A binder for the HTH-type transcriptional regulator ImmR from Faecalibacterium faces a surface of mixed chemistry. Hydrophobic side chains lie among acidic and basic residues and exposed backbone groups, and covering the oily parts risks stripping water from their polar neighbours. The binder considered here is a helical miniprotein of 83 residues. All structures and binding effects are computed rather than measured, so experiments might show something different.

Target sequence: MSTHPHPESARIIREARQAAGLTQLELAEKLGVTIGTIGYYERGAGQPKIDNLFALCDILHIRPADLLSADT

Starting binder sequence: SGKTADEIFNEIVKEFGFNRANLIEFLDIFHKYRRKIGLTKKEARKTLDDFHKKVNKNLSAEEAIKELEKFLKKLLKEKRAQQ

Here is the predicted structure of the unmutated complex.
């Protein structure tokens, strides 16, 4: 029962966060979610819904296309 | 209405029969113009809803995506004209 259906998307999020110089807590605060939610994304357990997806992509300077196509 | 952005988007996907590539292109275009216009979360939801209510339902998926970009370019132009 794997929690990693999205391993490449998770890596992209983690690397973009680190490149932006943000801790998980700082990203959670900017996005308006819990630190546990950021951990969830960075483990590849799930992807953001549209509202969080767009905000995340704004904050991290990544494209939805790059993220959504990463695990195909 | 009380629909979320995800619910509105899912209706668009069903209405136009989006495949995966259509879905990704739509979201990528929407995000691009959302950034350029500076839409808040609530404004983005309303913009998506307004597009869905206005767009011709007989279009192909590809035509609907072209109409999305036209719709968003018009909004960007209107915002720039107000500055």
């Amino acid at each position: 029962m794997s929690t990693h259906p999205h391993p490449e998307s998770a890596r992209i999020i983690r690397e973009a966060r680190q490149a932006a110089g943000l801790t998980q807590l700082e990203l959670a605060e900017k996005l308006g979610v819990t630190i546990g939610t950021i951990g969830y994304y960075e483990r590849g357990a799930g992807q953001p819904k549209i509202d969080n997806l767009f905000a995340l992509c704004d904050i991290l300077h990544i494209r939805p296309a790059d993220l959504l196509s990463a695990d195909t | 209405s009380g629909k979320t952005a995800d619910e509105i988007f899912n209706e668009i996907v069903k209405e136009f029969g989006f495949n995966r590539a259509n879905l990704i292109e739509f979201l990528d275009i929407f995000h691009k113009y959302r950034r350029k216009i500076g839409l808040t979360k609530k404004e983005a939801r309303k913009t998506l809803d307004d597009f869905h209510k206005k767009v011709n339902k007989n279009l192909s998926a590809e035509e609907a995506i072209k109409e999305l970009e036209k719709f968003l370019k018009k909004l960007l132009k209107e915002k720039r004209a107000q500055q």

The binder's helix 1 lies against target K49 and I50, while helix 2 crosses target F54 and D58 and the stretch from R63 to S69. Mutations are always in the binder. Each mutant is made from, and compared with, the best design so far, called the reference.

The double mutant I24V/D28L is predicted to lose a great deal of affinity. In the reference, binder I24 rests on target A65, L68 and S69, while binder D28 forms a salt bridge with target R63 and a hydrogen bond to the A65 backbone. The mutant shortens one side chain and removes the other's charge, and it cannot be placed reliably on the target. Either mutation could be responsible, and neither is kept.

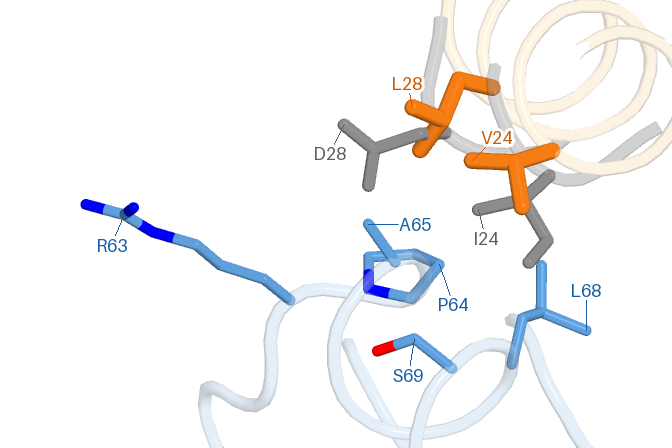
I24V and D28L near target R63, A65, L68 and S69, with old side chains in gray, new ones in orange and target residues in blue. Here and below, any dashes link polar atoms that lie close in one sampled model; only those that persist from model to model count as bonds in the text.

F30L is expected to bind more tightly than the reference. Both the old and new side chains, on helix 2, touch target F54, and binder R20 gains a contact with target T72. Leucine may fit beside the target's ring more easily than a second ring does, although the contacts do not establish this. F30L is carried forward.

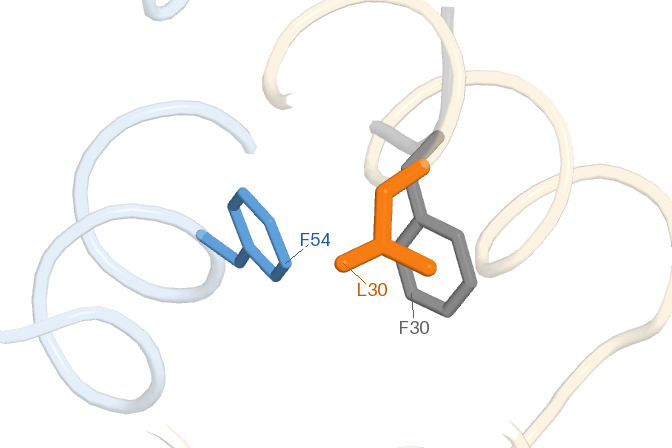
F30L beside target F54.

With H31M, the modelled interaction is weakened. Binder H31, on helix 2, lies against target F54 and P64 and hydrogen-bonds to D58. Methionine touches all of these and C57 too, but forms no such bond. Contacts also shift elsewhere, and binder D28 loses its bond to the target backbone. Extra packing appears to be a poor exchange for these polar links, so histidine stays.

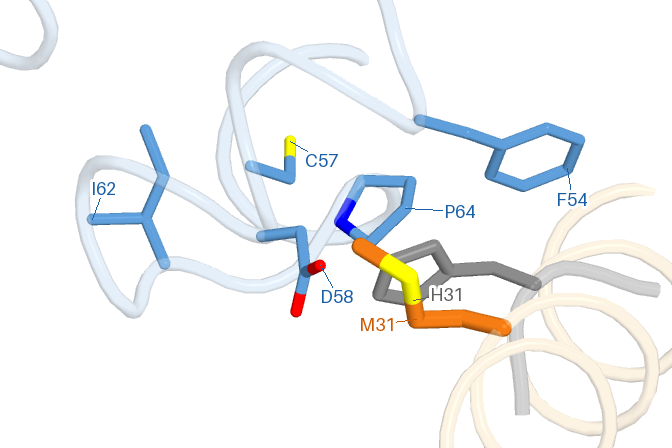
H31M among target F54, C57, D58, I62 and P64.

The predicted effect of R35I is reduced engagement of the target. Binder R35, further along helix 2, leans on target D58 and forms a salt bridge with it. The shorter, uncharged isoleucine hardly reaches that aspartate, which probably explains the loss. The reference is unchanged.

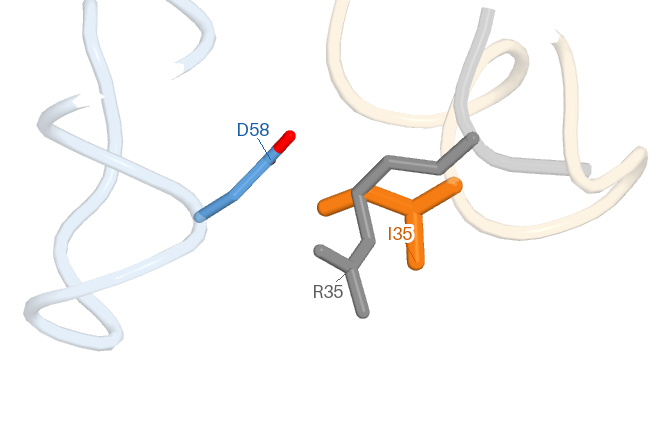
R35I beside target D58.

H31L is computed to lower affinity sharply. Leucine cannot reproduce histidine's hydrogen bond to target D58, and its branched shape may sit poorly between target F54 and P64. This remains an inference, since no dependable bound structure emerges. The mutation is dropped.

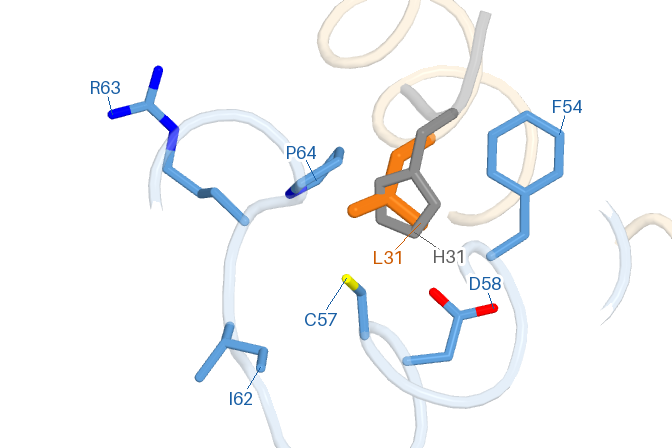
H31L with target F54, C57, D58 and P64.

The pair R20Y/I24S is expected to bind more loosely than the reference. On helix 2, tyrosine keeps the arginine's contact with target T72 but loses its hydrogen bond to the L68 backbone. Serine still touches target A65 but gives up L68 and S69. Both losses plausibly matter, though their shares cannot be separated, and neither mutation is retained.

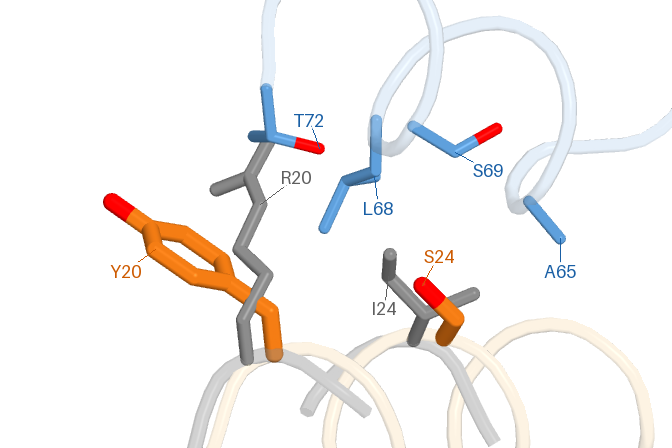
R20Y and I24S near target A65, L68, S69 and T72.

Because of H31E, the predicted interaction is severely undermined. Glutamate preserves the packing against target F54 and P64, but puts a negative charge next to target D58, histidine's former hydrogen-bond partner. Repulsion is a likely cause. Binder R35 also loses its packing on that aspartate, and binder D28 its bond to the target backbone. The reference stands.

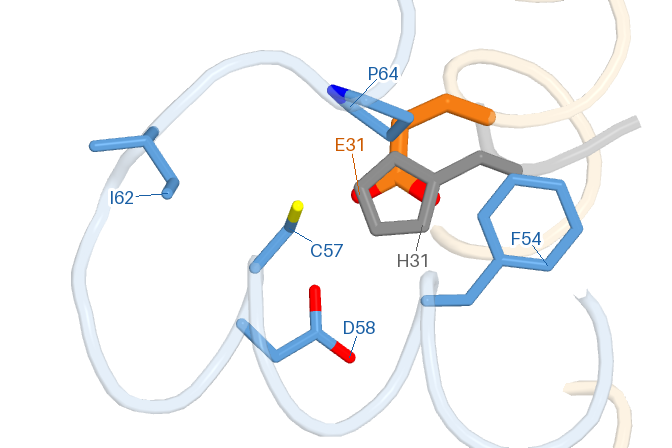
H31E among target F54, C57, D58, I62 and P64.

The computed effect of A5S together with L23K is improved engagement. Binder A5, on helix 1, only grazes target I50 and D51, whereas serine settles against I50 and hydrogen-bonds to D51. On helix 2, L23 brushes target L68, and the lysine replacing it makes no lasting target contact. Binder L27 meanwhile gains a contact with that leucine. The new hydrogen bond is an attractive explanation, but neither mutation is tested alone. Both join F30L in the reference.

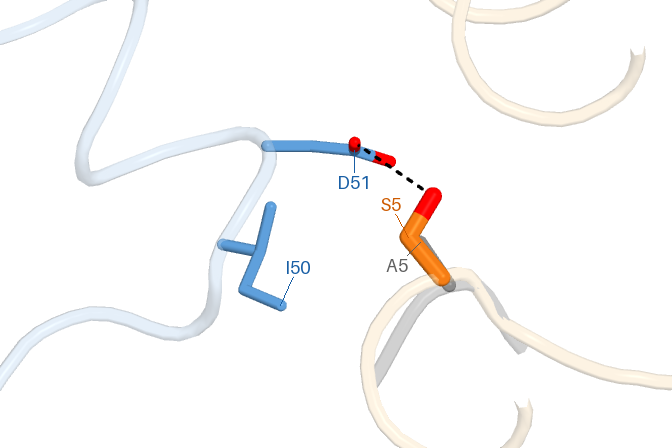
A5S beside target I50 and D51.

R34K is predicted to enhance affinity. In the reference, this helix 2 arginine forms a salt bridge with target D58. Lysine keeps the bridge and also lies against target F54. Its flexible hydrocarbon chain and charged tip seem well matched to a ring with an acid beside it. R34K is carried forward as well.

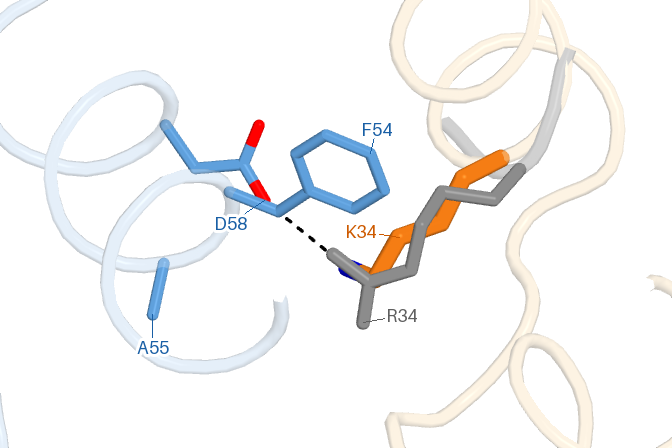
R34K near target F54, A55 and D58.

D28P is expected to bind about as well as the reference. Proline gives up the salt bridge to target R63 and the hydrogen bond to the A65 backbone, and nestles against target P64, A65 and L68. Binder I24, L27 and K34 each lose some packing. The new nonpolar contacts may offset these losses, even though proline usually strains a helix. With no clear gain, aspartate stays.

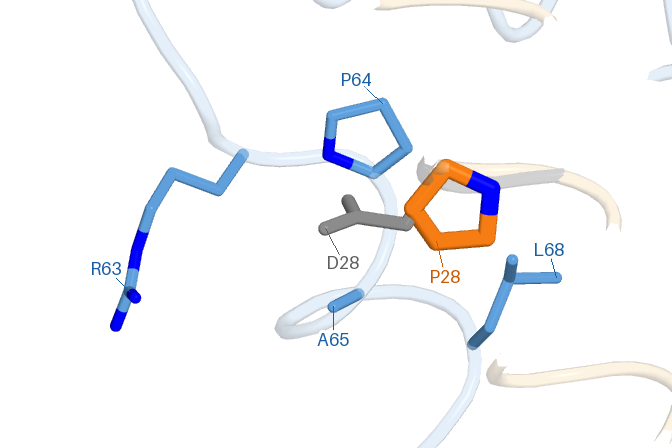
D28P with target R63, P64, A65 and L68.

With D28T and L30K, the modelled interaction is greatly weakened. Threonine lacks the charge that pairs binder D28 with target R63, and lysine brings a charge to where binder L30 covers target F54. The mutant has no trustworthy placement on the target. Since proline is tolerated at position 28, suspicion leans toward L30K, but threonine could carry its own penalty. Both are discarded.

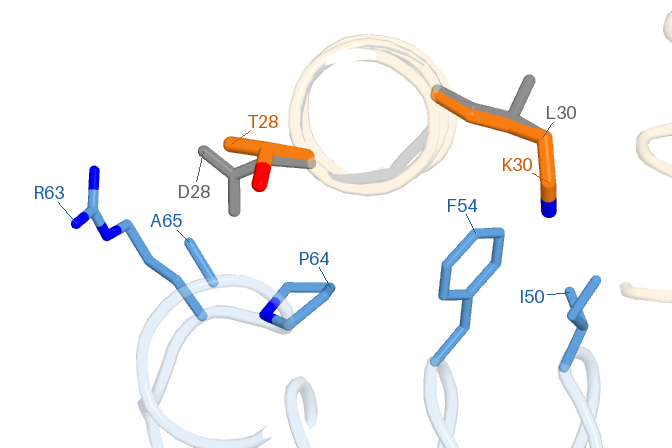
D28T and L30K, laid onto the earlier design's pose, near target I50, F54, R63, P64 and A65.

The predicted effect of K34L is a large drop in engagement. Binder K34 serves both target F54 and D58, whereas leucine could at most pack against the ring. The mutant's bound arrangement is uncertain, but because arginine and lysine both pair with the aspartate, loss of the positive charge is the likely cause. Lysine remains.

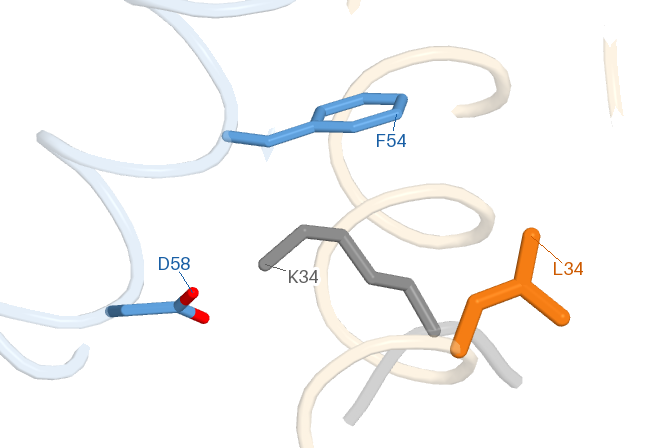
K34L, laid onto the earlier design's pose, beside target F54 and D58.

The combination R20A/L27F is computed to reduce affinity greatly. In the reference, binder R20 hydrogen-bonds to the backbone of target L68 and D71, and binder L27 fits among target I50, F54 and L68. An alanine side chain cannot make those bonds, and phenylalanine may crowd the hydrophobic cluster. No reliable complex is available to check either idea, and the pair is set aside.

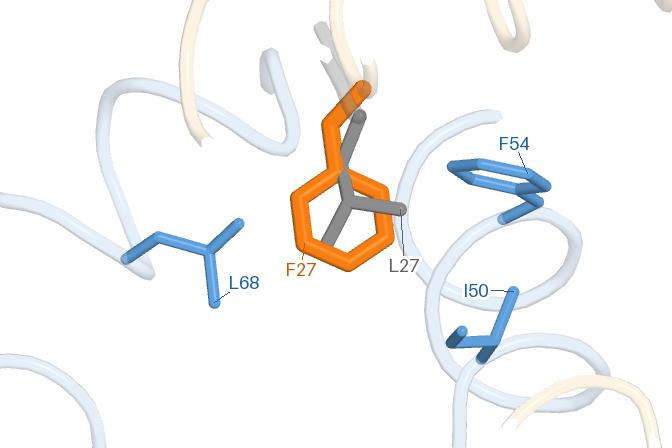
L27F among target I50, F54 and L68.

D6N with I24V is expected to bind less tightly than the reference. On helix 1, asparagine keeps aspartate's contacts with target K49 and I50, including the hydrogen bond to the I50 backbone. Valine at position 24 still meets target A65 and L68 but no longer reaches S69. The cost may come from that reduced packing, from removing a negative charge near target K49, or from both. Neither mutation is adopted.

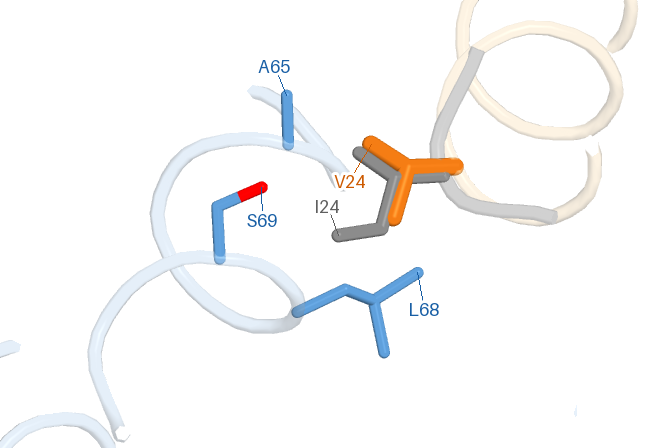
I24V near target A65, L68 and S69.

As a result of H31V, the predicted interaction is strongly undermined. Valine touches target F54, C57 and P64, as histidine does in this reference, but cannot hydrogen-bond to D58. Neighbouring contacts rearrange, with both gains and losses. As with the other replacements here, the missing hydrogen-bond donor is a plausible common cause. Histidine is retained.

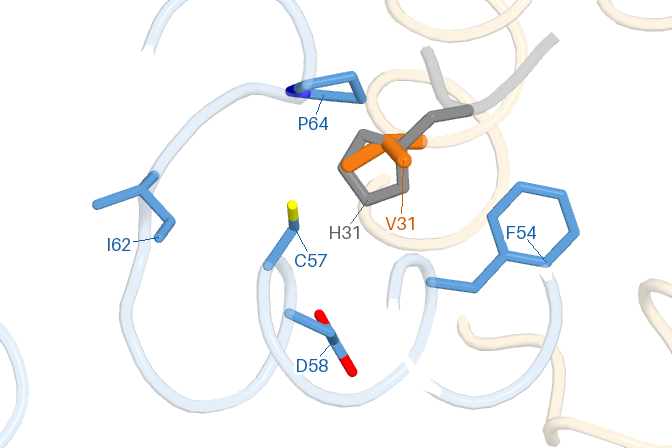
H31V among target F54, C57, D58, I62 and P64.

The computed effect of D28E is engagement comparable to the reference. The longer glutamate keeps the hydrogen bond to the target A65 backbone and touches P64 and A65, but forms no salt bridge with target R63. Together with the proline result, this suggests that the bridge is replaceable. The reference does not change.

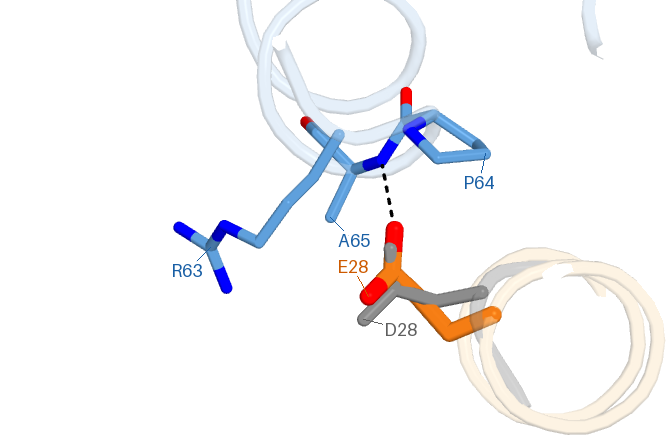
D28E beside target R63, P64 and A65.

The best design of the series carries A5S, L23K, F30L and R34K. It is predicted to bind far better than the starting binder, and its interface is modelled with confidence.

Final binder sequence: SGKTSDEIFNEIVKEFGFNRANKIEFLDILHKYKRKIGLTKKEARKTLDDFHKKVNKNLSAEEAIKELEKFLKKLLKEKRAQQ

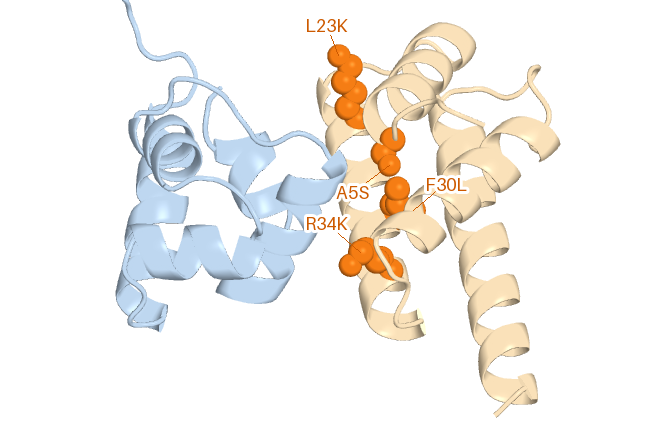
The final complex, with the target in pale blue, the binder in pale orange and the side chains that differ from the start as orange spheres.

For this target, the predictions favor a hydrophobic centre bordered by well-placed polar groups. Binder F9, I24, L27 and L30 cover target I50, F54, A65 and L68, with leucine preferred to phenylalanine at position 30. Around target D58, they favor histidine at binder position 31, lysine over arginine at 34, and arginine at 35. At the edges, the best design has serine at 5 bonding to target D51, and D6 and R20 bonding to the target backbone, although these positions are varied only in pairs. Binder position 28 accepts aspartate, glutamate or proline, all of which stay in contact with target A65.

The clearest things to avoid, by prediction, are nonpolar replacements at binder positions 31, 34 and 35, and an acid at 31. The double mutants also caution, less directly, against shrinking position 24, enlarging 27 or putting a charge at 30.